The starting design is an antibody Fv set against a peptidase from a viral metagenome.

Target: MLLKPGIDFSRLSQDCRRSLPTVAAVYAEYGLQFVITSMNDRDHGAGSLHYSNDAYDVGLARRSALLPGFFDDHADNRIEWSLIEFEIYERIKKKIGPGFDVVRESDHIHIEFDPK

Starting Fv: VH: QVQLQQSDAELVKPGASVKISCKASGYVYTLNIMHWVKQKPEQGLEWIGYILFGVGSAKYNEKFKGKATLTADKSSSTAYMQLNSLTSEDSAVYFCKMKSGQYWGQGTTLTVSS VL: DIVMTQSQKFMSTSLGNRVSVTCKASQNVNDFLAWFQQKPGQSPKTLIYSASKRYSGVPDRFTGSGSGTDFTLTINNVQSEDLAEYFCQQYSNLPFTFGGGTKLEIK

Modelled complex:
């Protein structure tokens, strides 16, 4: 697991922290590390600027050390990479358990704890 | 440098099933994807679907759902396509391709004849 | 589905000439377009990806151009070994789709 600079991991809620091993395990099936790119959450119906610390965003470490020289930046690899990102998203949704919402966005996966 | 070796041509009766294999030379990574393509002489090329070697998940062109089943065995570097309930419309050459189409198999000719 | 149209089904030329094979997409595919060559009795071979980029080992006489909906494969200084059928393919959206092909004949 990698953190983007400026992220304060200590503020993530206990419920969200418990989900991280599941996310790590899914990425590891693909020989990848994931990067926490944001701990901004979506407003859970409040419309507030408050962060509940019940959400985090993850990205792919596209230059994972487990896959040296396999992926370059040409367009065909980008399409294959998008297919891999979709597969990871689907497996996280399946494995993360109840109480979590998993949302695929254009450049990250948003994970939030929102029971019921 | 990857070479893709497909199984031999098949001649079968309508209603049968066949399983076409595609073996990649060398190591196959978890993130490697095998695509399958159908070619008929006057109808061109059609994309059937893909399979991820590591986790074994597949995506299908809607046109081939129920017709084709894709599987893979990472330890043997081999992908498989099973075609069910064969009709004369399934007679074609089937190709596997890998690494964004940089590598293609030699093709497997399927003939469905009564 | 995105329809890929190659309006020229057959083309005939002489050695050393320049030919252009065209491909039109029914909607914008940006530069997510590949060109394939299939020689008689052989499997396809990818020549061009990202509309204009050659794969390793593809001769410089093959060039790809275009973006969006209109694409061209140009073969300069046509050689006898260029006798083949040429297909475009979009990979912008699933399902991936191919053009109908253009057969190049060499006198």
């Amino acid at each position: 697991m990698l953190l983007k600079p400026g992220i304060d991991f200590s503020r993530l809620s206990q419920d969200c922290r418990r989900s991280l091993p599941t996310v790590a395990a899914v990425y590891a099936e693909y020989g990848l590390q994931f990067v926490i790119t944001s701990m901004n959450d979506r407003d859970h119906g409040a419309g507030s600027l408050h962060y509940s610390n019940d959400a985090y965003d993850v990205g792919l470490a596209r230059r994972s050390a487990l896959l040296p020289g396999f992926f370059d930046d040409h367009a065909d690899n980008r399409i294959e990479w998008s297919l891999i990102e979709f597969e990871i998203y689907e497996r996280i949704k399946k494995k993360i358990g109840p109480g979590f919402d998993v949302v695929r966005e254009s450049d990250h996966i948003h994970i939030e704890f929102d029971p019921k | 440098q990857v070479q893709l070796q497909q199984s031999d041509a098949e001649l079968v009766k309508p209603g049968a099933s066949v399983k076409i294999s595609c073996k990649a030379s060398g190591y196959v990574y978890t993130l490697n994807i095998m695509h399958w393509v159908k070619q008929k002489p006057e109808q061109g090329l059609e994309w059937i679907g893909y399979i991820l070697f590591g986790v074994g998940s597949a995506k299908y062109n809607e046109k081939f759902k129920g017709k084709a089943t894709l599987t893979a065995d990472k330890s043997s570097s081999t992908a498989y396509m099973q075609l069910n309930s064969l009709t004369s419309e399934d007679s074609a050459v089937y190709f596997c391709k890998m690494k964004s189409g940089q590598y293609w198999g030699q093709g497997t000719t399927l003939t469905v004849s009564s | 589905d995105i329809v890929m149209t190659q309006s020229q089904k057959f083309m005939s030329t002489s050695l050393g000439n320049r030919v252009s094979v065209t491909c039109k997409a029914s909607q914008n595919v940006n530069d997510f377009l590949a060109w394939f060559q299939q020689k008689p009795g052989q499997s396809p071979k990818t020549l061009i990806y990202s509309a204009s980029k050659r794969y390793s080992g593809v001769p410089d006489r093959f060039t790809g151009s275009g973006s969006g909906t209109d694409f061209t494969l140009t073969i300069n200084n046509v050689q006898s070994e260029d006798l083949a059928e040429y297909f475009c393919q979009q990979y912008s959206n699933l399902p991936f789709t191919f053009g109908g092909g253009t057969k190049l004949e060499i006198k």

Each chain is numbered sequentially, with H: marking heavy-chain residues, L: light-chain residues and no prefix the target's. All structures and outcomes here are model predictions, plausible but untested by experiment.

The Fv sits across the helix bearing Ile79, Glu80, Leu83 and Glu87. H:Leu31 nestles among Tyr30, Leu32, Leu67, Phe70, Trp81 and Ile84, while H:His35 and H:Ser57 hydrogen-bond to Glu80 and Glu87, respectively. The light chain meets Ile79 and the loop from His74 to Asp76. This design is the first template, the running best on which swaps are made.

## Design 1

H:His35Asn/H:Lys99Thr replaces the hydrogen-bond partner of Glu80 and a CDR-H3 lysine that grazes Phe70. Predicted binding is essentially unchanged, and the template stays. In a shifted pose, H:Asn35 loses the bond while H:Thr99 packs against Ile79, Glu80 and Leu83, so gain may offset loss.

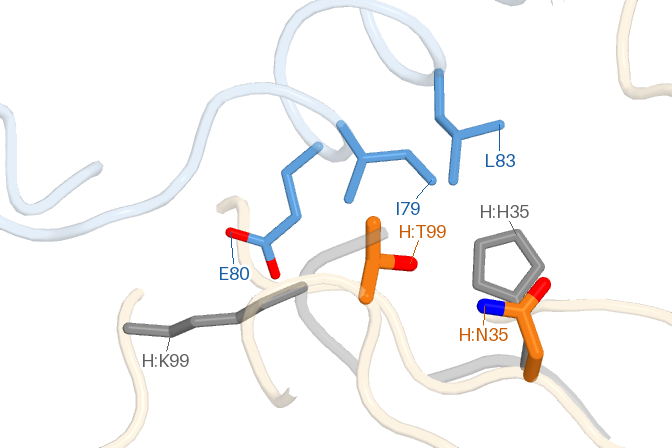
H:His35Asn/H:Lys99Thr near Ile79, Glu80 and Leu83, with the old binder overlaid on the new pose, old side chains gray, new ones orange and target residues blue. Throughout, dashed lines are the polar contacts of just the one model drawn; only those that persist from model to model count as bonds in the text.

## Design 2

H:Tyr50Trp/L:Tyr91Gly changes two tyrosines, the first resting on Leu83 and the second on Ala75 and Ile79. The pair is predicted to impair binding. No reliable pose emerges, so crowding by tryptophan or a gap left by glycine can only be guessed at.

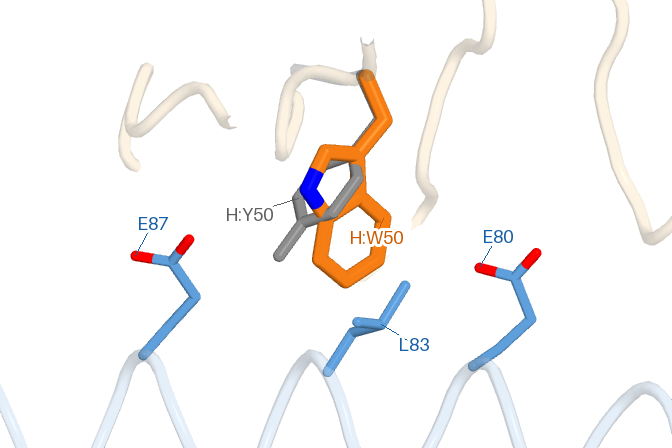
H:Tyr50Trp laid onto the template's pose, beside Glu80, Leu83 and Glu87.

## Design 3

In H:Lys59Phe/H:Ser100Arg, the outgoing lysine brushes Glu87 and Glu90, and the serine lies against Asp76. This design scores below the template and cannot be placed confidently. Arginine might seem suited to such acidic surroundings, but its effect cannot be separated from losing the lysine.

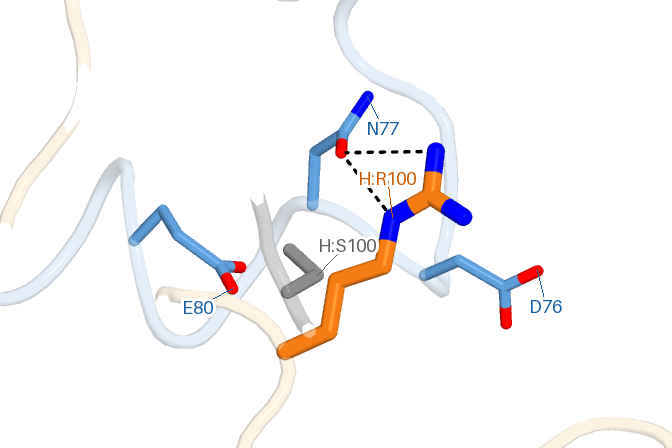
H:Ser100Arg with Asp76, Asn77 and Glu80.

## Design 4

H:Ile33Phe/H:Lys99Arg alters a CDR-H1 residue lying on Glu80 and Leu83, along with the lysine near Phe70. The result is predicted to bind more tightly and becomes the template. H:Phe33 packs on Glu80 and Ile84, while H:Arg99 forms a salt bridge with Glu80 and a hydrogen bond to the Asp76 backbone. A broad ring on the helix and a guanidinium able to reach two partners could both contribute.

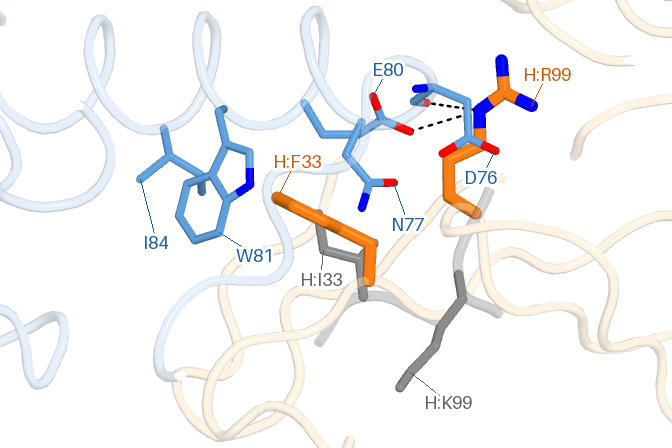
H:Ile33Phe/H:Lys99Arg among Asp76, Asn77, Glu80, Trp81 and Ile84, with the old binder overlaid on the new pose.

## Design 5

L:Leu94Phe/L:Phe96Ile moves an aromatic ring within CDR-L3, where the leucine touches Leu83 and the phenylalanine Ile79. The exchange is predicted to be damaging. L:Phe94 adds contact with Phe86, but L:Ile96 leaves Ile79 for Leu83, and H:Arg99 stops packing on Glu80. Other residues take up Ile79, so the contacts offer no clear explanation.

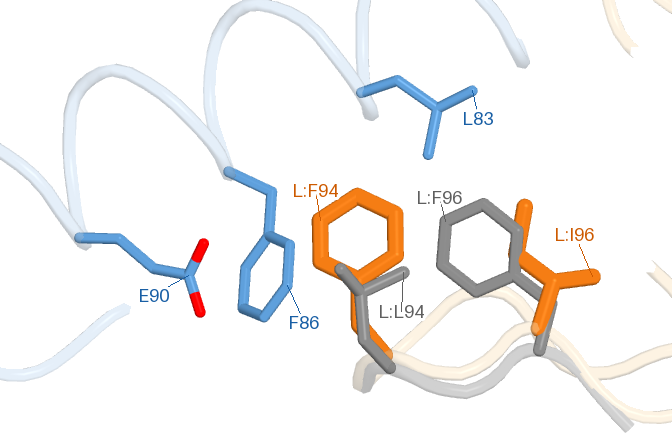
L:Leu94Phe/L:Phe96Ile near Leu83, Phe86 and Glu90, with the old binder overlaid on the new pose.

## Design 6

H:Tyr29His/H:Tyr50Leu replaces one tyrosine now lying on Gly69 and Phe71 and another on Leu83. Weaker binding is predicted. The pose shifts, with H:His29 against Leu67 and H:Leu50 scarcely reaching Leu83. The smaller histidine may cover this stretch of the target less well, though either swap could be responsible.

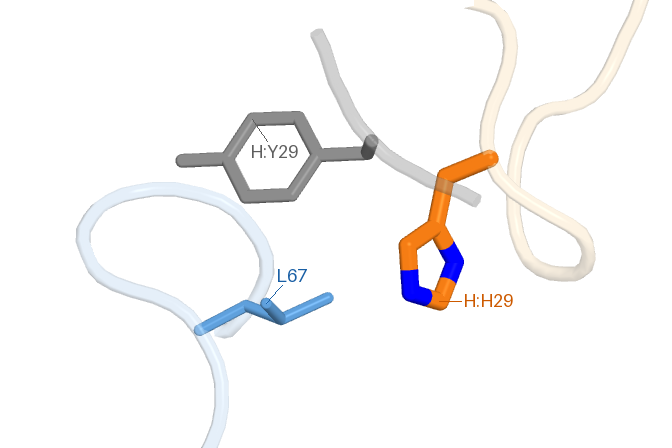
H:Tyr29His beside Leu67, with the old binder overlaid on the new pose.

## Design 7

H:Tyr29Phe/H:Phe33Ser/H:Ser57Glu/L:Tyr55Ser changes, in order, residues that pack on Gly69 and Phe71, cover Glu80 and Ile84, hydrogen-bond to Glu87, and skim His74 and Asp76. Together they are predicted to destabilize the complex. The pose is uncertain, but losing the ring on the helix and putting a carboxylate beside Glu87 are both plausible costs.

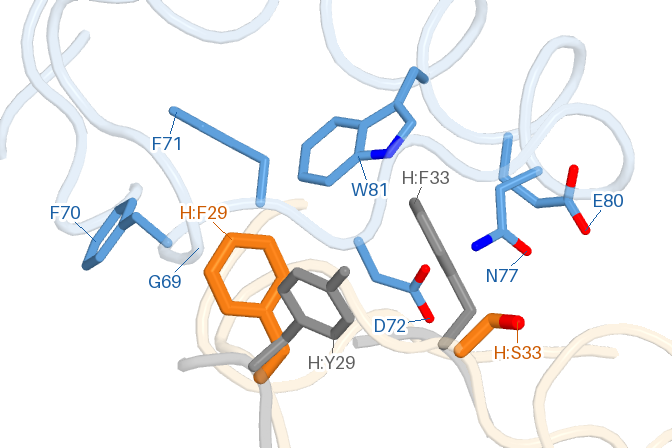
H:Tyr29Phe/H:Phe33Ser laid onto the template's pose, with Gly69, Phe70, Phe71, Asp72, Asn77, Glu80 and Trp81.

## Design 8

H:Ser100Asn/L:Tyr49Leu takes a serine now only just touching Asp72 and Asp76, and a framework tyrosine resting on His74. This design scores above the template and replaces it. H:Asn100 packs on Phe70 and hydrogen-bonds to Asn77, L:Leu49 lies on Ala75 and Asp76, and L:Tyr91 regains contact with Ile79. The amide's longer polar reach may help, although the light-chain swap could matter too.

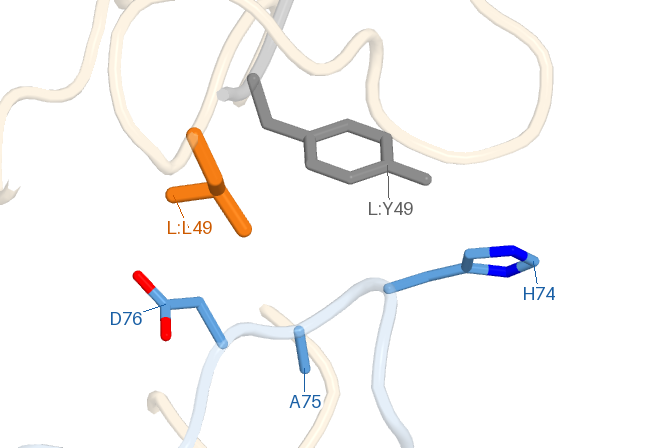
L:Tyr49Leu beside His74, Ala75 and Asp76.

## Design 9

H:Phe33Ile/H:Arg99Met changes the ring spanning Glu80, Leu83 and Ile84, and the arginine engaging Glu80 and the Asp76 backbone. The design is predicted to bind much more weakly. H:Ile33 falls short of Ile84, and H:Met99 merely packs on Ile79, unable to supply either polar interaction. This supports the value of the pair from design 4 without separating its members.

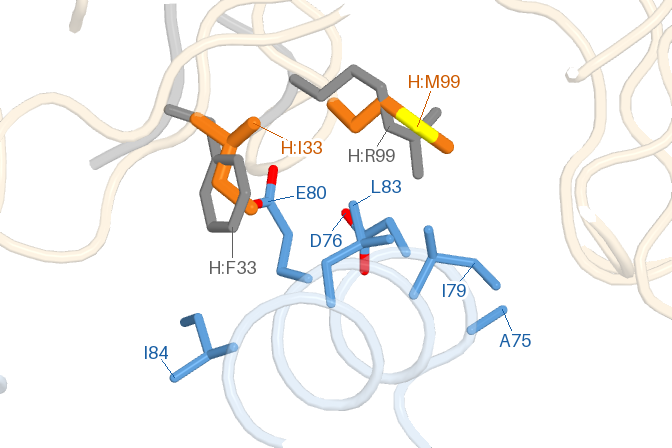
H:Phe33Ile/H:Arg99Met with Ala75, Asp76, Ile79, Glu80, Leu83 and Ile84.

## Design 10

H:Phe33Pro/H:Val55Asp/H:Ser57Leu/L:Phe96Arg replaces that same ring, a valine on Tyr30, the serine bonded to Glu87 and a phenylalanine on Ile79. The set is predicted to be severely damaging, and no dependable pose is found. Proline may distort CDR-H1, and two charges arrive where nonpolar packing was, but no single cause can be assigned.

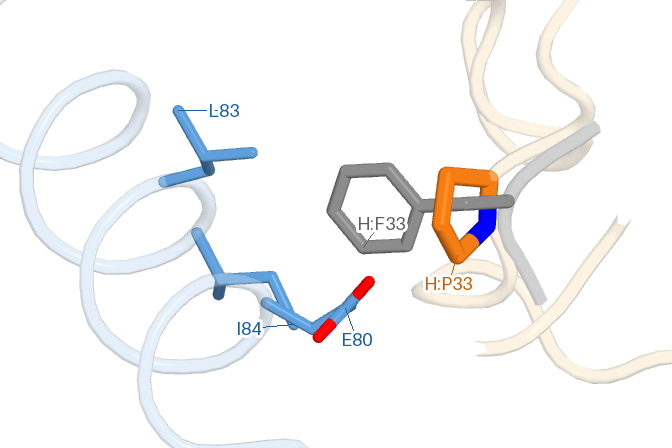
H:Phe33Pro laid onto the template's pose, against Glu80, Leu83 and Ile84.

## Design 11

With H:Ser57Tyr/L:Tyr91Lys, out go the serine bonded to Glu87 and a tyrosine that now hydrogen-bonds to Asp76 and packs on it and Ile79. The design scores below the template. Yet H:Tyr57 keeps the bond and adds packing on Tyr30 and Ile84, while L:Lys91 forms a salt bridge with Asp76. The contacts look favorable, though an exposed ion pair may not repay the lost aromatic packing.

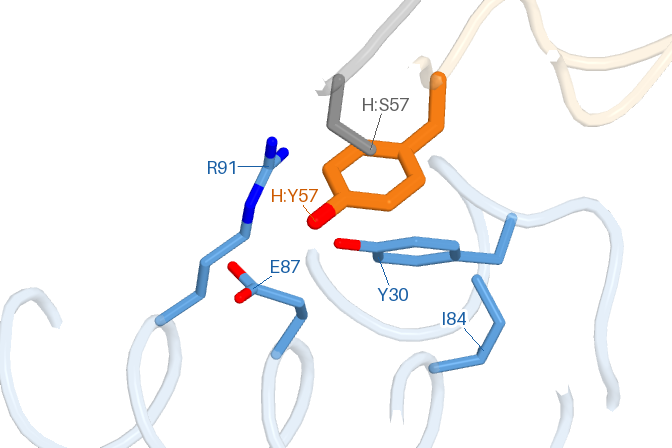
H:Ser57Tyr among Tyr30, Ile84, Glu87 and Arg91.

## Design 12

H:Tyr29Ser/H:Asn100Ala shortens a tyrosine, which in this template rests on Leu67, and the asparagine contacting Phe70 and Asn77. This is predicted to impair binding sharply. H:Ser29 makes no lasting contact, H:Ala100 packs on Ile79, and the shifted light chain loses contacts with His74, Asp76 and Arg78. The two longer side chains may help hold the whole Fv in register.

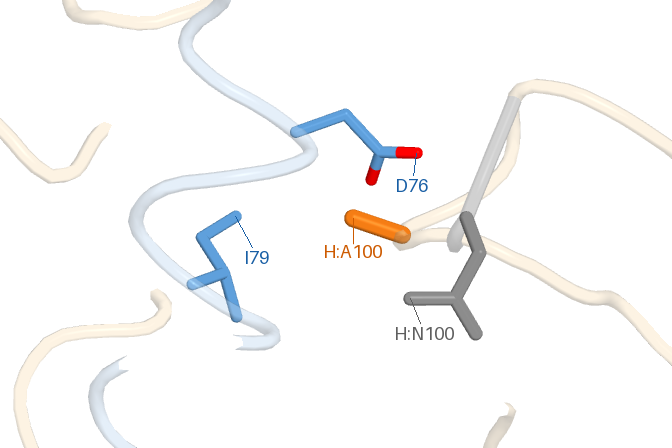
H:Asn100Ala near Asp76 and Ile79, with the old binder overlaid on the new pose.

## Design 13

H:Thr30Arg/H:Asn32Asp/H:Tyr50Thr/L:Leu49Tyr changes a threonine on Tyr30, an asparagine grazing Phe70, a tyrosine that packs on Leu83 and bonds to Glu87, and the leucine on Ala75 and Asp76. The combination is predicted to improve binding and becomes the template.

H:Arg30 hydrogen-bonds to the Glu29 backbone and H:Asp32 to His74, while H:Tyr29 gains bonds to Asp73 and the Gly69 backbone. The restored L:Tyr49 keeps the leucine's contacts, and H:Thr50 has no steady partner. The new polar network around CDR-H1 is the likeliest source of the gain.

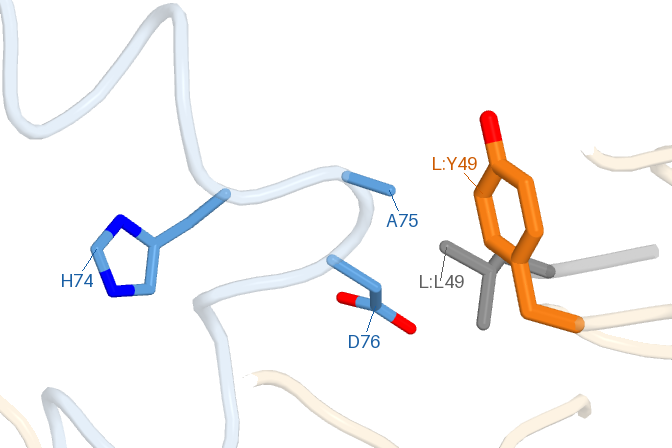
L:Leu49Tyr beside His74, Ala75 and Asp76.

## Design 14

H:Asp32Leu/H:Leu52His replaces the aspartate bonded to His74 and a CDR-H2 leucine packed on Tyr30. The design scores far below the template, and its placement is unresolved. Leucine cannot accept the hydrogen bond, and histidine is more polar than the residue it replaces, so each swap may mismatch its surroundings.

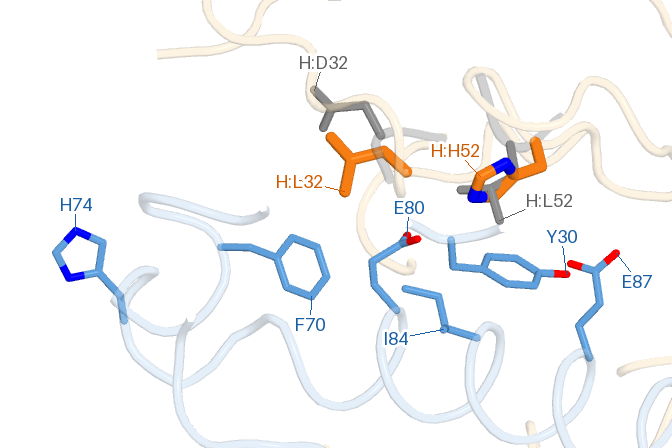
H:Asp32Leu/H:Leu52His with Tyr30, Phe70, His74, Glu80, Ile84 and Glu87.

## Design 15

H:Tyr29Ser/H:Asp32Tyr/H:Phe33Leu/H:Asn100Ser changes the tyrosine spread over Gly69, Phe70, Asp73 and His74, the aspartate bonded to His74, the ring on the helix, and the asparagine now bonded to the Asp76 backbone. These swaps are predicted to destabilize the complex greatly.

The pose moves: H:Ser29 hardly reaches Phe70, H:Tyr32 finds no steady partner, H:Leu33 misses Ile84, and H:Arg30 lets go of Glu29. Since H:Ser100 keeps its bond, the loosening of CDR-H1 is the more likely cause.

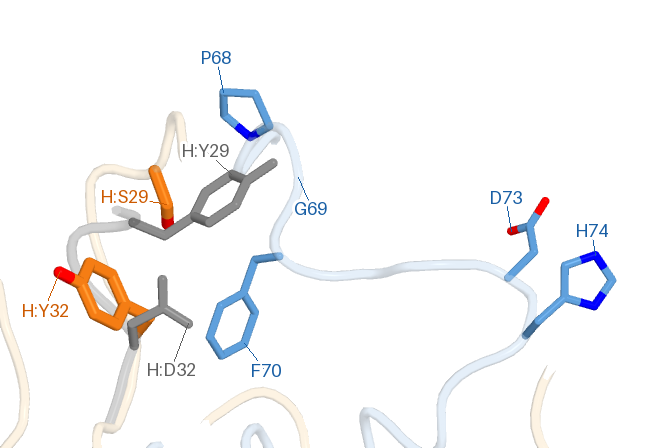
H:Tyr29Ser/H:Asp32Tyr near Pro68, Gly69, Phe70, Asp73 and His74.

## The final design

Design 13 is the best overall and is predicted to bind much more tightly than the start, with moderate confidence in its interface. It carries H:Thr30Arg/H:Asn32Asp/H:Ile33Phe/H:Tyr50Thr/H:Lys99Arg/H:Ser100Asn.

Final Fv: VH: QVQLQQSDAELVKPGASVKISCKASGYVYRLDFMHWVKQKPEQGLEWIGTILFGVGSAKYNEKFKGKATLTADKSSSTAYMQLNSLTSEDSAVYFCKMRNGQYWGQGTTLTVSS VL: DIVMTQSQKFMSTSLGNRVSVTCKASQNVNDFLAWFQQKPGQSPKTLIYSASKRYSGVPDRFTGSGSGTDFTLTINNVQSEDLAEYFCQQYSNLPFTFGGGTKLEIK

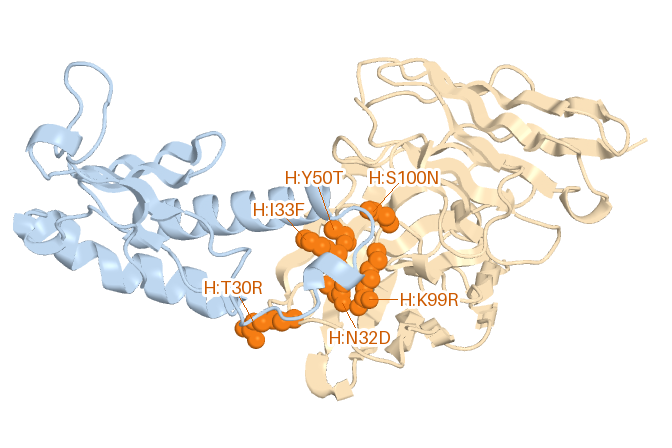
The final complex, with the target pale blue, the binder pale orange and side chains that differ from the start as orange spheres.

## What this target wants

The predictions favor an interface built around CDR-H1. Nonpolar H:Leu31 fills the patch around Phe70 and Trp81, aromatic H:Phe33 covers Glu80, Leu83 and Ile84, and H:Tyr29 offers both ring and hydroxyl to the stretch from Gly69 to His74. Between them, H:Arg30 donates a hydrogen bond to the Glu29 backbone and H:Asp32 pairs with His74.

The target's acidic residues suit polar or basic partners: H:His35 at Glu80, H:Ser57 and H:Lys59 at Glu87, and H:Asn100 and L:Tyr91 at Asp76. Arginine is favored at H:99, although in the final model it packs on His74 and no longer bridges to Glu80. Nonpolar side chains suit Tyr30 (H:Leu52 and H:Val55), Leu83 (L:Leu94) and Ile79 (L:Phe96). There is more latitude at L:49, which takes leucine or tyrosine, and at H:50, which need not touch the target.

The models argue against shrinking the rings at H:29 and H:33, stripping polarity from H:32 or H:100, and trading light-chain aromatic packing for charge. Because every swap was made alongside others, these preferences are firmer for the combinations than for any single residue.